# Mutating a nanobody against a Mor transcription activator domain

A tyrosine in a helix near the target's C-terminus gives this site its character, offering a broad aromatic face and a hydroxyl for hydrogen bonding. The target is a Mor transcription activator domain-containing protein from Eubacteriales, and the binder is a nanobody. All structures and effects on binding described here are computed predictions, with no laboratory measurement behind them.

Target sequence: MDIARAKELLTALADGIDPFTGELFPRDHVCNHPDIIRALHQILGSTQEIKKSPSAPNAGKPWPQAEQDKLVDEFHSGMKLSAIAKEHGRSRRSIEAKLVHLGLIEDSYFTRKPR

Starting nanobody: QLQLVESGGGLVQPGGSLRLSCAASGFTFSSYYMAWVRQPHGKGLEYIATINRSGSIMYYSDSVKGRFTISRDNAKNTLYLQMNSLKPEDTAMYYCARLDYDDDDEPNYKGQGTQVTVSS

Structure prediction before any mutation:
């Protein structure tokens, strides 16, 4: 495993996100323990800052209302989630989470995806 | 073998109503989000209504909200559009569409359409 991949996984854990599913951990999860979060940030902060990928430069940024309105129009027009993610400069998981949060798609839509 | 066959279009006066139907075959209808899409002559496609798999979540464009109602009957593999308070600007070819948001290799499909003309 190269260092860039290792930092990517640990960054997701430090944000309380399962790096393999894109889902938030439950509040009682070990990775949400304050000491674990502090340890992860300590280790990540002691290395060179990981720059966001060019394909997701807006990852983790707030969602302005205009961007949310654009997302709604794109989803309503049947646009592929991968294309929406690229258009917004956000990860596919972030798009999925926002669509569920806005009530546009059921969370169960994504749990049938696996194979 | 995938087929979407729209019906119920026609000529109607302003303020009138029509009910469109879309008969689906060749795929598991209840597993897909469905939409109605319209195209006025010489203009682009407009997605006007979307419905989830169970029919519990519906979305409408501002141009039709409050006047049109999307619904589905999964036992009959049929999608519906109830159009009320029709206006001349609703004149278009109306298409039923099957949507797949997730699989980049699975295109969205639309049928051949049914013409709706609203004119005095």
């Amino acid at each position: 495993m190269d260092i860039a991949r290792a930092k990517e996984l640990l960054t997701a854990l430090a944000d309380g996100i399962d790096p393999f599913t894109g889902e938030l951990f439950p509040r009682d999860h070990v990775c949400n323990h304050p000491d674990i979060i502090r340890a992860l940030h300590q280790i990540l902060g002691s290395t060179q800052e990981i720059k966001k990928s060019p394909s997701a430069p807006n990852a983790g940024k707030p969602w302005p209302q205009a961007e949310q309105d654009k997302l709604v129009d794109e989803f309503h027009s049947g646009m592929k989630l991968s294309a929406i993610a690229k258009e917004h400069g956000r990860s596919r998981r972030s798009i999925e989470a926002k669509l569920v949060h806005l009530g546009l798609i059921e969370d169960s839509y994504f749990t049938r995806k696996p194979r | 073998q995938l087929q979407l066959v729209e019906s119920g279009g026609g000529l109607v006066q302003p303020g009138g109503s029509l009910r469109l139907s879309c008969a689906a075959s060749g795929f598991t209808f209840s597993s897909y989000y469905m939409a109605w899409v319209r195209q006025p002559h010489g203009k682009g496609l407009e997605y006007i209504a979307t419905i989830n798999r169970s029919g519990s979540i519906m979305y409408y464009s501002d141009s039709v909200k409050g006047r049109f109602t999307i619904s589905r009957d999964n036992a009959k593999n049929t999608l519906y559009l109830q159009m009320n308070s029709l206006k001349p600007e609703d004149t278009a070819m109306y298409y039923c569409a099957r949507l797949d948001y997730d699989d980049d290799d699975e295109p969205n499909y639309k049928g051949q359409g049914t013409q709706v003309t609203v004119s005095s």

Numbering is sequential along each chain, rather than by an antibody scheme. That tyrosine is target Tyr109; take care, because each chain has both a Tyr109 and a Glu106.

At the start, binder Tyr33, Arg53, Tyr101 and Asp102 gather around target Tyr109, while binder Tyr47, Thr50 and Tyr59 meet target His76. The nanobody's long third binding loop, CDR3, follows the target from Gly78 to Ser82. Each step mutates the best design so far, called the parent, and every mutation is in the binder.

1. Against the target, the Asn52Arg/Arg53Leu form is predicted to perform far worse than the parent. In the parent, Asn52 hydrogen-bonds to target Glu106, and Arg53 lies against target Tyr109 and Arg112. Leucine would remove the repulsion between the arginines, but a long side chain at 52 may not fit where asparagine did. The variant cannot be placed reliably, so this remains conjecture.

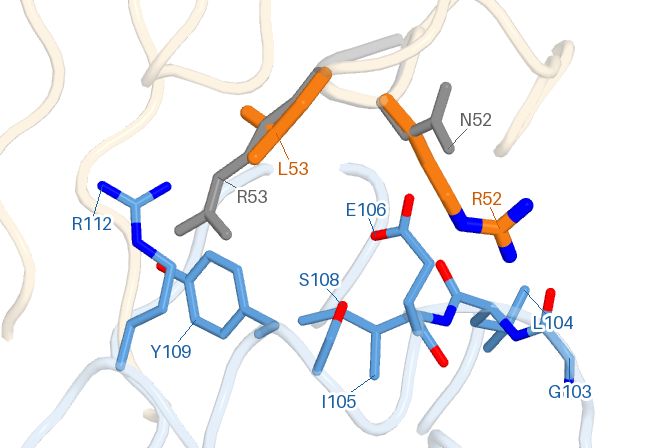
Asn52Arg/Arg53Leu on the parent's pose, with old side chains gray, new ones orange, and target residues including Glu106, Tyr109 and Arg112 blue. In every panel, a dashed line is a polar contact in that particular model; only those that persist from model to model count as bonds in the text.

2. The Tyr33Phe/Thr50Gln variant is predicted to associate more readily than the parent, and replaces it. Without the hydroxyl, residue 33 loses its hydrogen bond to target Glu106, but the ring keeps target Ile105 and Tyr109 and adds Phe75. Gln50 rests against target His76 without threonine's hydrogen bonds. Elsewhere, binder Tyr32 and Asp100 reach target Lys113, and binder Ser56 bonds to target Glu106. Fuller hydrophobic packing may outweigh the lost bonds, though neither mutation can be credited alone.

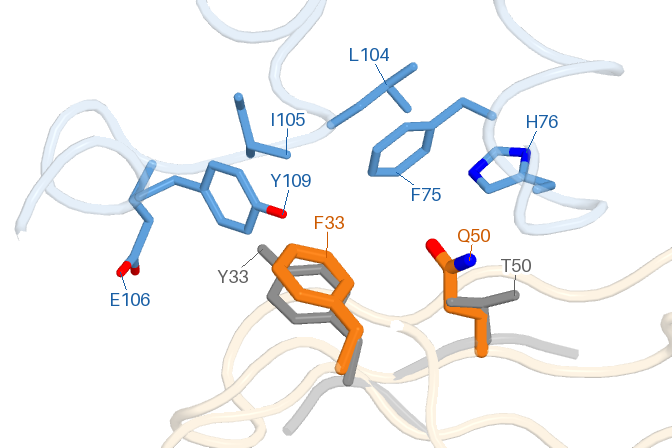
Tyr33Phe/Thr50Gln beside target Phe75, His76, Ile105 and Tyr109.

3. With Ser31Asn/Arg53Glu present, the binder's hold is expected to loosen greatly. Ser31 only grazes target Lys113 and Pro114, whereas Arg53 lies along target Tyr109 and hydrogen-bonds to its backbone. No dependable complex emerges. Glutamate is the likelier cause, being shorter than arginine and unable to donate a side-chain hydrogen bond.

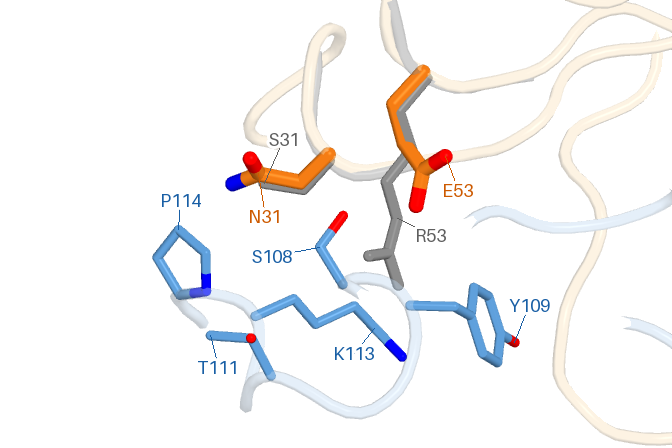
Ser31Asn/Arg53Glu overlaid on the parent near target Tyr109, Lys113 and Pro114.

4. The Ser31Asp/Phe33Leu form is computed to perform far worse than the parent, and its placement is uncertain. Phe33 spans target Phe75, Ile105 and Tyr109. Leucine is also hydrophobic, but its smaller, branched shape may cover this patch poorly. The new charge at 31 could contribute too.

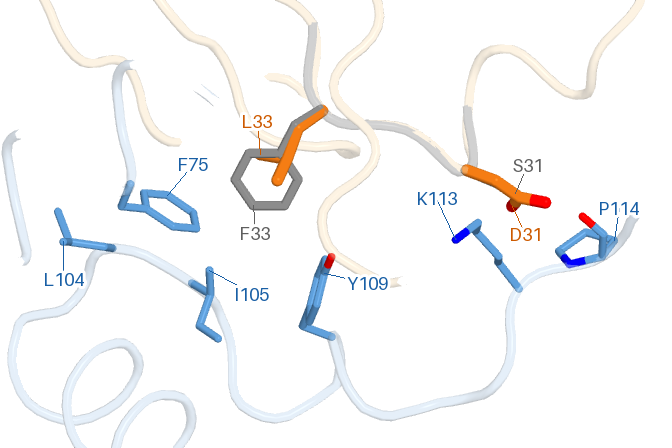
Ser31Asp/Phe33Leu on the parent's pose, with target Phe75, Ile105, Tyr109 and Lys113.

5. The Phe33Leu/Gln50Asn variant is predicted to associate less readily than the parent. The ring at 33 goes again, and the amide that reaches target His76 is shortened. There is no trustworthy geometry to inspect, but the setbacks sharing Leu33 suggest a preference for an aromatic ring, without isolating it.

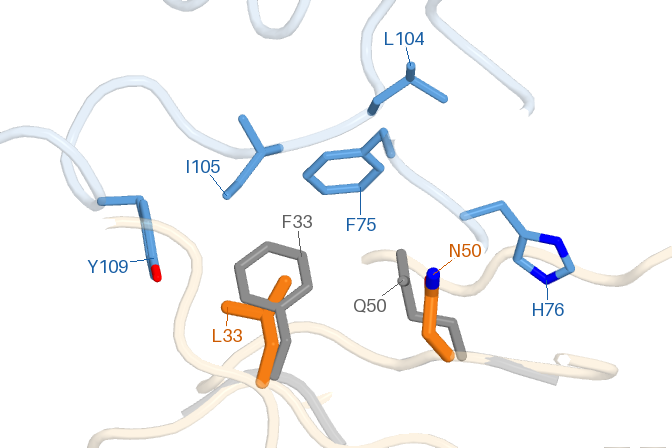
Phe33Leu/Gln50Asn near target Phe75, His76 and Tyr109.

6. With Asp100Ile/Pro107Asp, the modelled hold loosens sharply, leaving no well-defined complex. In the parent, Asp100 forms salt bridges with target Lys80 and Lys113, while Pro107 merely brushes Lys80. Isoleucine cannot pair with a lysine, and an acid at 107 apparently does not compensate.

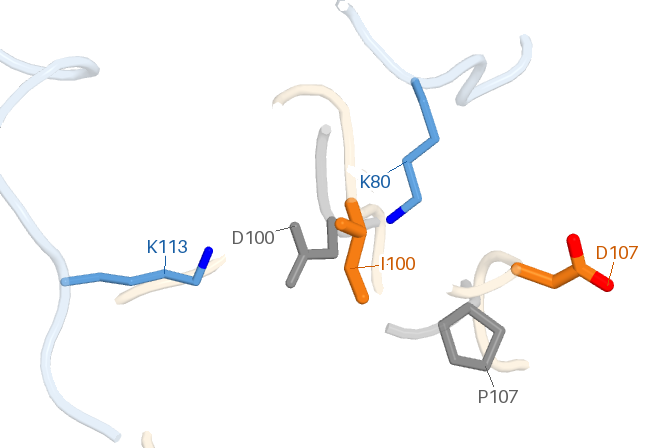
Asp100Ile/Pro107Asp superimposed on the parent beside target Lys80 and Lys113.

7. Against the target, the Asp100Asn form is predicted to perform far worse than the parent. This is a clean comparison, since asparagine keeps aspartate's size and could still make the backbone hydrogen bond to target Lys80. Although the new contacts are unresolved, the result points to the negative charge as what matters.

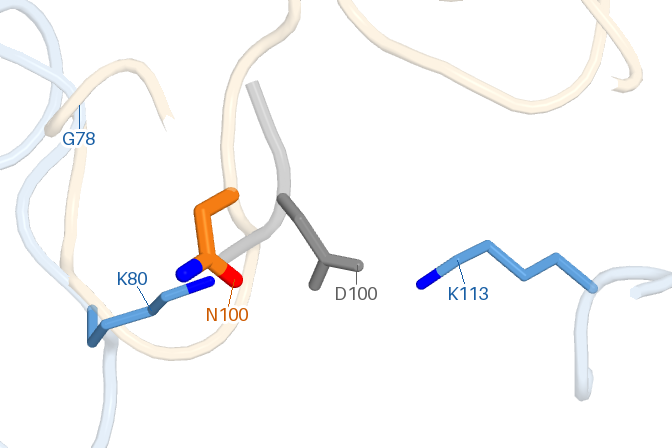
Asp100Asn on the parent's pose, near target Gly78, Lys80 and Lys113.

8. The Tyr101Arg/Asp102Asn variant is computed to associate far less readily, with no settled position on the target. Tyr101 nestles among target Phe75, Gly78, Leu81 and Tyr109, its hydroxyl bonding to the Phe75 backbone. Asp102 forms a salt bridge with target Arg92. A flexible, charged arginine probably suits the tyrosine's largely nonpolar niche poorly, but the salt bridge is removed at the same time.

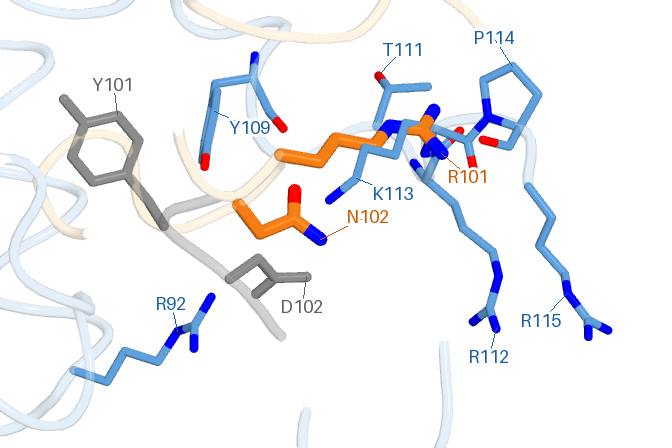
Tyr101Arg/Asp102Asn overlaid on the parent near target Arg92 and Tyr109.

9. Once Asp104Asn is present, the hold is expected to weaken greatly. Asp104 hydrogen-bonds to target Ser82. Asparagine could do so in principle, but the variant has no reliable bound structure. A carboxylate is the stronger acceptor and may also benefit from the nearby positive charge of target Lys80.

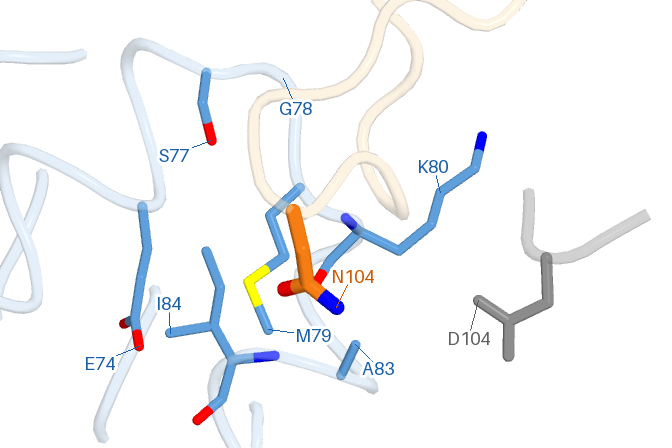
Asp104Asn on the parent's pose, with target Met79, Lys80 and Ala83.

10. The Arg53Lys/Tyr59His form is predicted to perform far worse than the parent. Both swaps look conservative, yet lysine lacks the flat guanidinium group that arginine can offer target Tyr109, and histidine presents a smaller ring to target His76. With the variant's placement in doubt, either loss could be responsible.

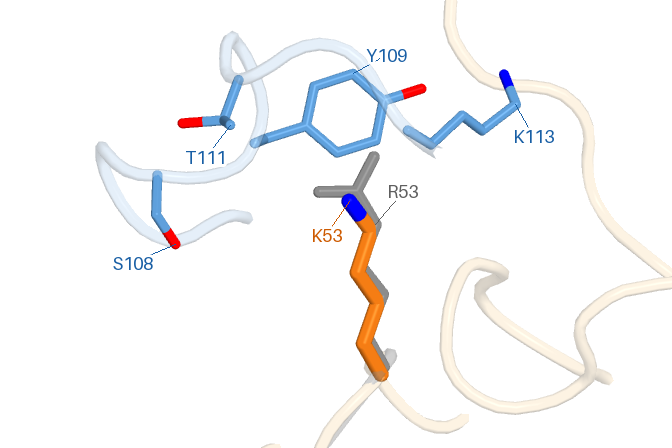
Arg53Lys superimposed on the parent near target Ser108 and Tyr109.

11. The Asp102Thr/Tyr109Arg variant is predicted to associate more readily, and both mutations are carried forward. Thr102 gives up the salt bridge to target Arg92 but keeps the backbone hydrogen bond to it, escapes repulsion from target Glu96, and fits against target Tyr109 and Phe110. A small, neutral side chain with a methyl group plausibly suits this aromatic edge. Binder residue 109 makes no lasting contact before or after, though an indirect contribution is possible. Binder Tyr32 and Asp100 release target Lys113, suggesting that it is dispensable.

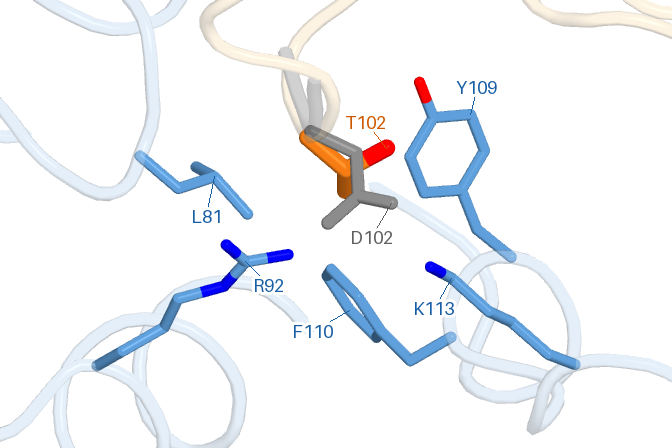
Asp102Thr among target Leu81, Arg92, Tyr109 and Phe110.

12. With Gln50His/Glu106Tyr, the computed hold loosens sharply and no clear binding mode remains. By now Gln50 only skims target Phe75 and His76, and binder Glu106 bonds to target Lys80 through its backbone. These contacts explain little, though a rigid ring at 50 or less negative charge near the lysine might matter.

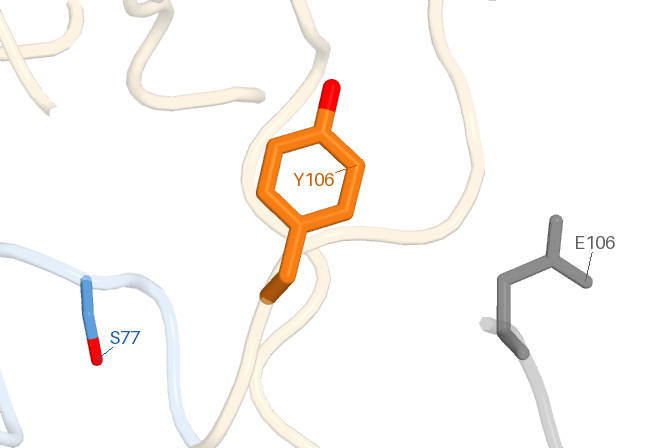
Binder Glu106Tyr on the parent's pose, beside target Ser77.

13. Against the target, the Tyr59Gln/Thr102Trp form is expected to perform far worse than the parent. Glutamine removes the ring lying against target His76, and tryptophan may be too bulky for threonine's place beside target Tyr109 and Phe110. The complex is too uncertain to tell these effects apart.

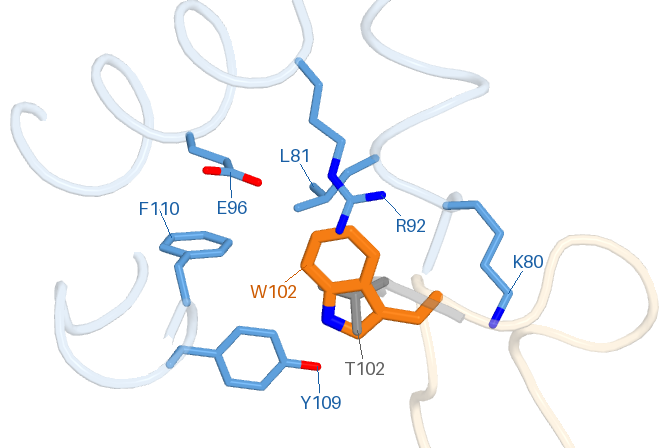
Thr102Trp overlaid on the parent among target Arg92, Tyr109 and Phe110.

14. The Asp104Ile variant is predicted to associate far less readily and cannot be positioned with confidence. Isoleucine's side chain has no way to hydrogen-bond to target Ser82. Since polar asparagine also fares badly here, the carboxylate itself appears to be important.

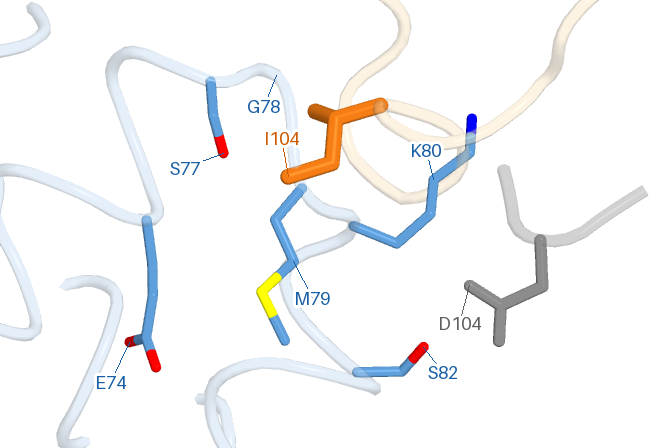
Asp104Ile on the parent's pose, near target Lys80 and Ser82.

15. Provided Tyr59Ser is present, the hold is expected to loosen greatly. Serine still touches target His76, and binder Gln50 gains contact with target Phe75, but binder Thr102 loses target Phe110. A contact can survive while covering much less surface, so the tyrosine's broad ring may help seat the whole nanobody. That would also fit steps 10 and 13.

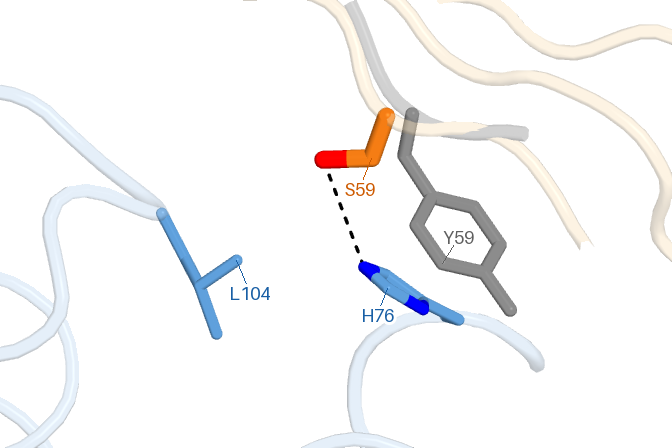
Tyr59Ser with target His76 and Leu104.

16. The Leu99Ala/Asp103Asn form is computed to perform far worse than the parent, without a credible bound arrangement. Leu99 covers target Gly78, where the absence of a side chain allows close approach, and alanine may fall short. Asp103 bonds to target Lys80 through its backbone, but its charge could also attract that lysine. Either mutation may account for the loss.

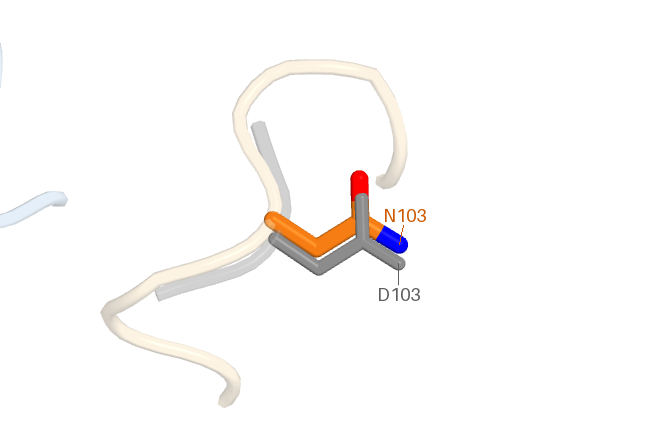
Asp103Asn, with no target residue near enough to draw.

17. The Ser31Asn variant is predicted to associate more readily and becomes the parent. Ser31 has no persistent contact at this stage, and the longer asparagine just reaches target Pro114, a touch too light to explain the gain. The result does suggest that Arg53Glu drives the loss in step 3, although the parent there is different.

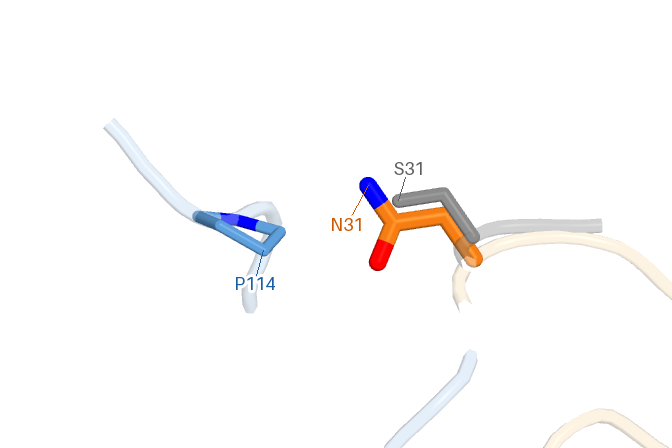
Ser31Asn beside target Pro114.

18. With Ser54Lys/Asp100Gln, the modelled hold weakens greatly and the bound geometry becomes unclear. Ser54 sits at the fringe of target Glu106, so lysine might seem a good partner for that acid. Glutamine, however, removes the salt bridge from binder Asp100 to target Lys80. This agrees with step 7, though Lys54 may carry its own cost.

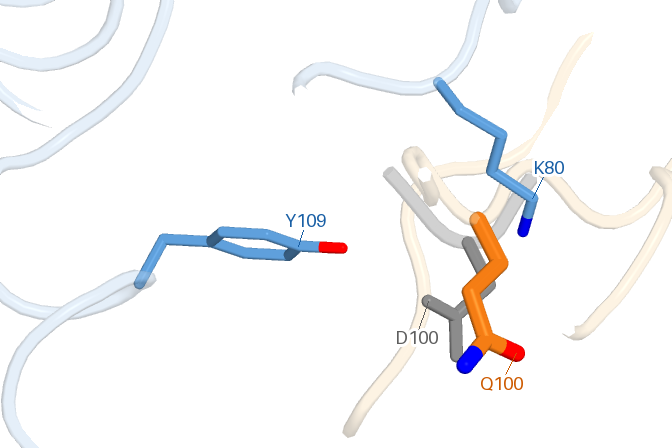
Asp100Gln superimposed on the parent near target Lys80 and Tyr109.

19. Against the target, the Met34Leu form is predicted to perform far worse than the parent. Neither side chain makes sustained contact with the target, yet binder Tyr101 loses its backbone hydrogen bond to target Tyr109, and binder Thr102 loses its bond to target Arg92 and its packing against target Tyr109. Residue 34 normally points into a nanobody's core, so changing its shape may shift CDR3 from beneath.

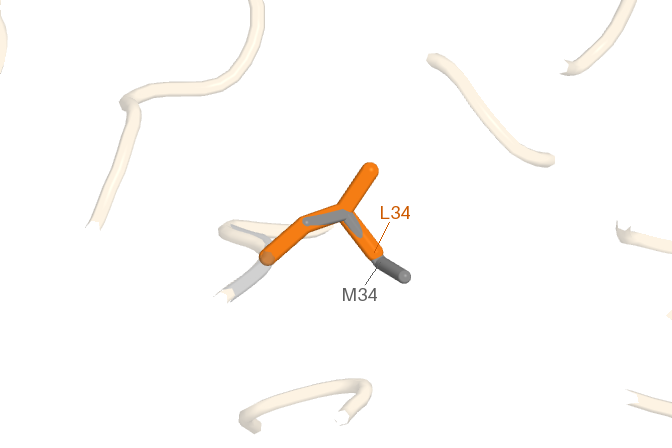
Met34Leu, with the parent laid onto the variant's pose and no target residue near enough to draw.

The best design overall comes from step 17 and carries Ser31Asn/Tyr33Phe/Thr50Gln/Asp102Thr/Tyr109Arg. It is predicted to bind far better than the starting nanobody, with moderate confidence in the modelled interface.

Final nanobody: QLQLVESGGGLVQPGGSLRLSCAASGFTFSNYFMAWVRQPHGKGLEYIAQINRSGSIMYYSDSVKGRFTISRDNAKNTLYLQMNSLKPEDTAMYYCARLDYTDDDEPNRKGQGTQVTVSS

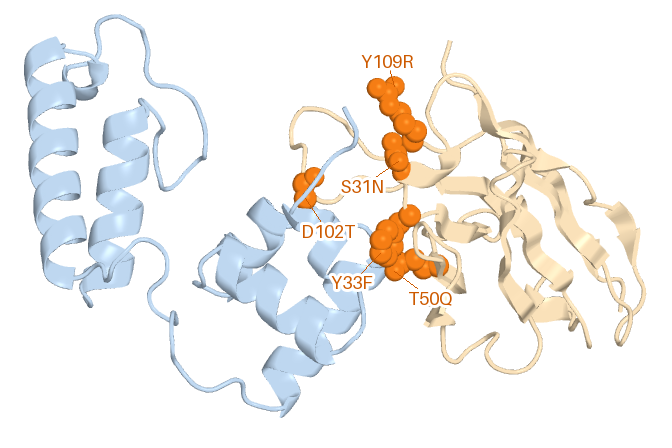
The whole final complex, with the target pale blue, the binder pale orange, and side chains that differ from the start as orange spheres.

For this target, the predictions favor aromatic side chains on the hydrophobic patch. Binder Phe33 covers target Phe75, Ile105 and Tyr109, while binder Tyr101 combines packing with hydrogen bonds to the target's backbone. On the flanks, they favor keeping binder Tyr59 against target His76 and binder Arg53 against target Tyr109.

In CDR3, they favor aspartate at 100 for target Lys80 and at 104 for target Ser82, while small, neutral threonine suits 102, beside target Phe110. At the rim, asparagine is preferred to serine at binder position 31.

The predictions argue most directly against neutralizing binder Asp100 or Asp104, shrinking Tyr59, or reshaping the core at Met34. Paired mutations also caution against losing the rings at 33 and 101, replacing Arg53, or adding bulk at 102.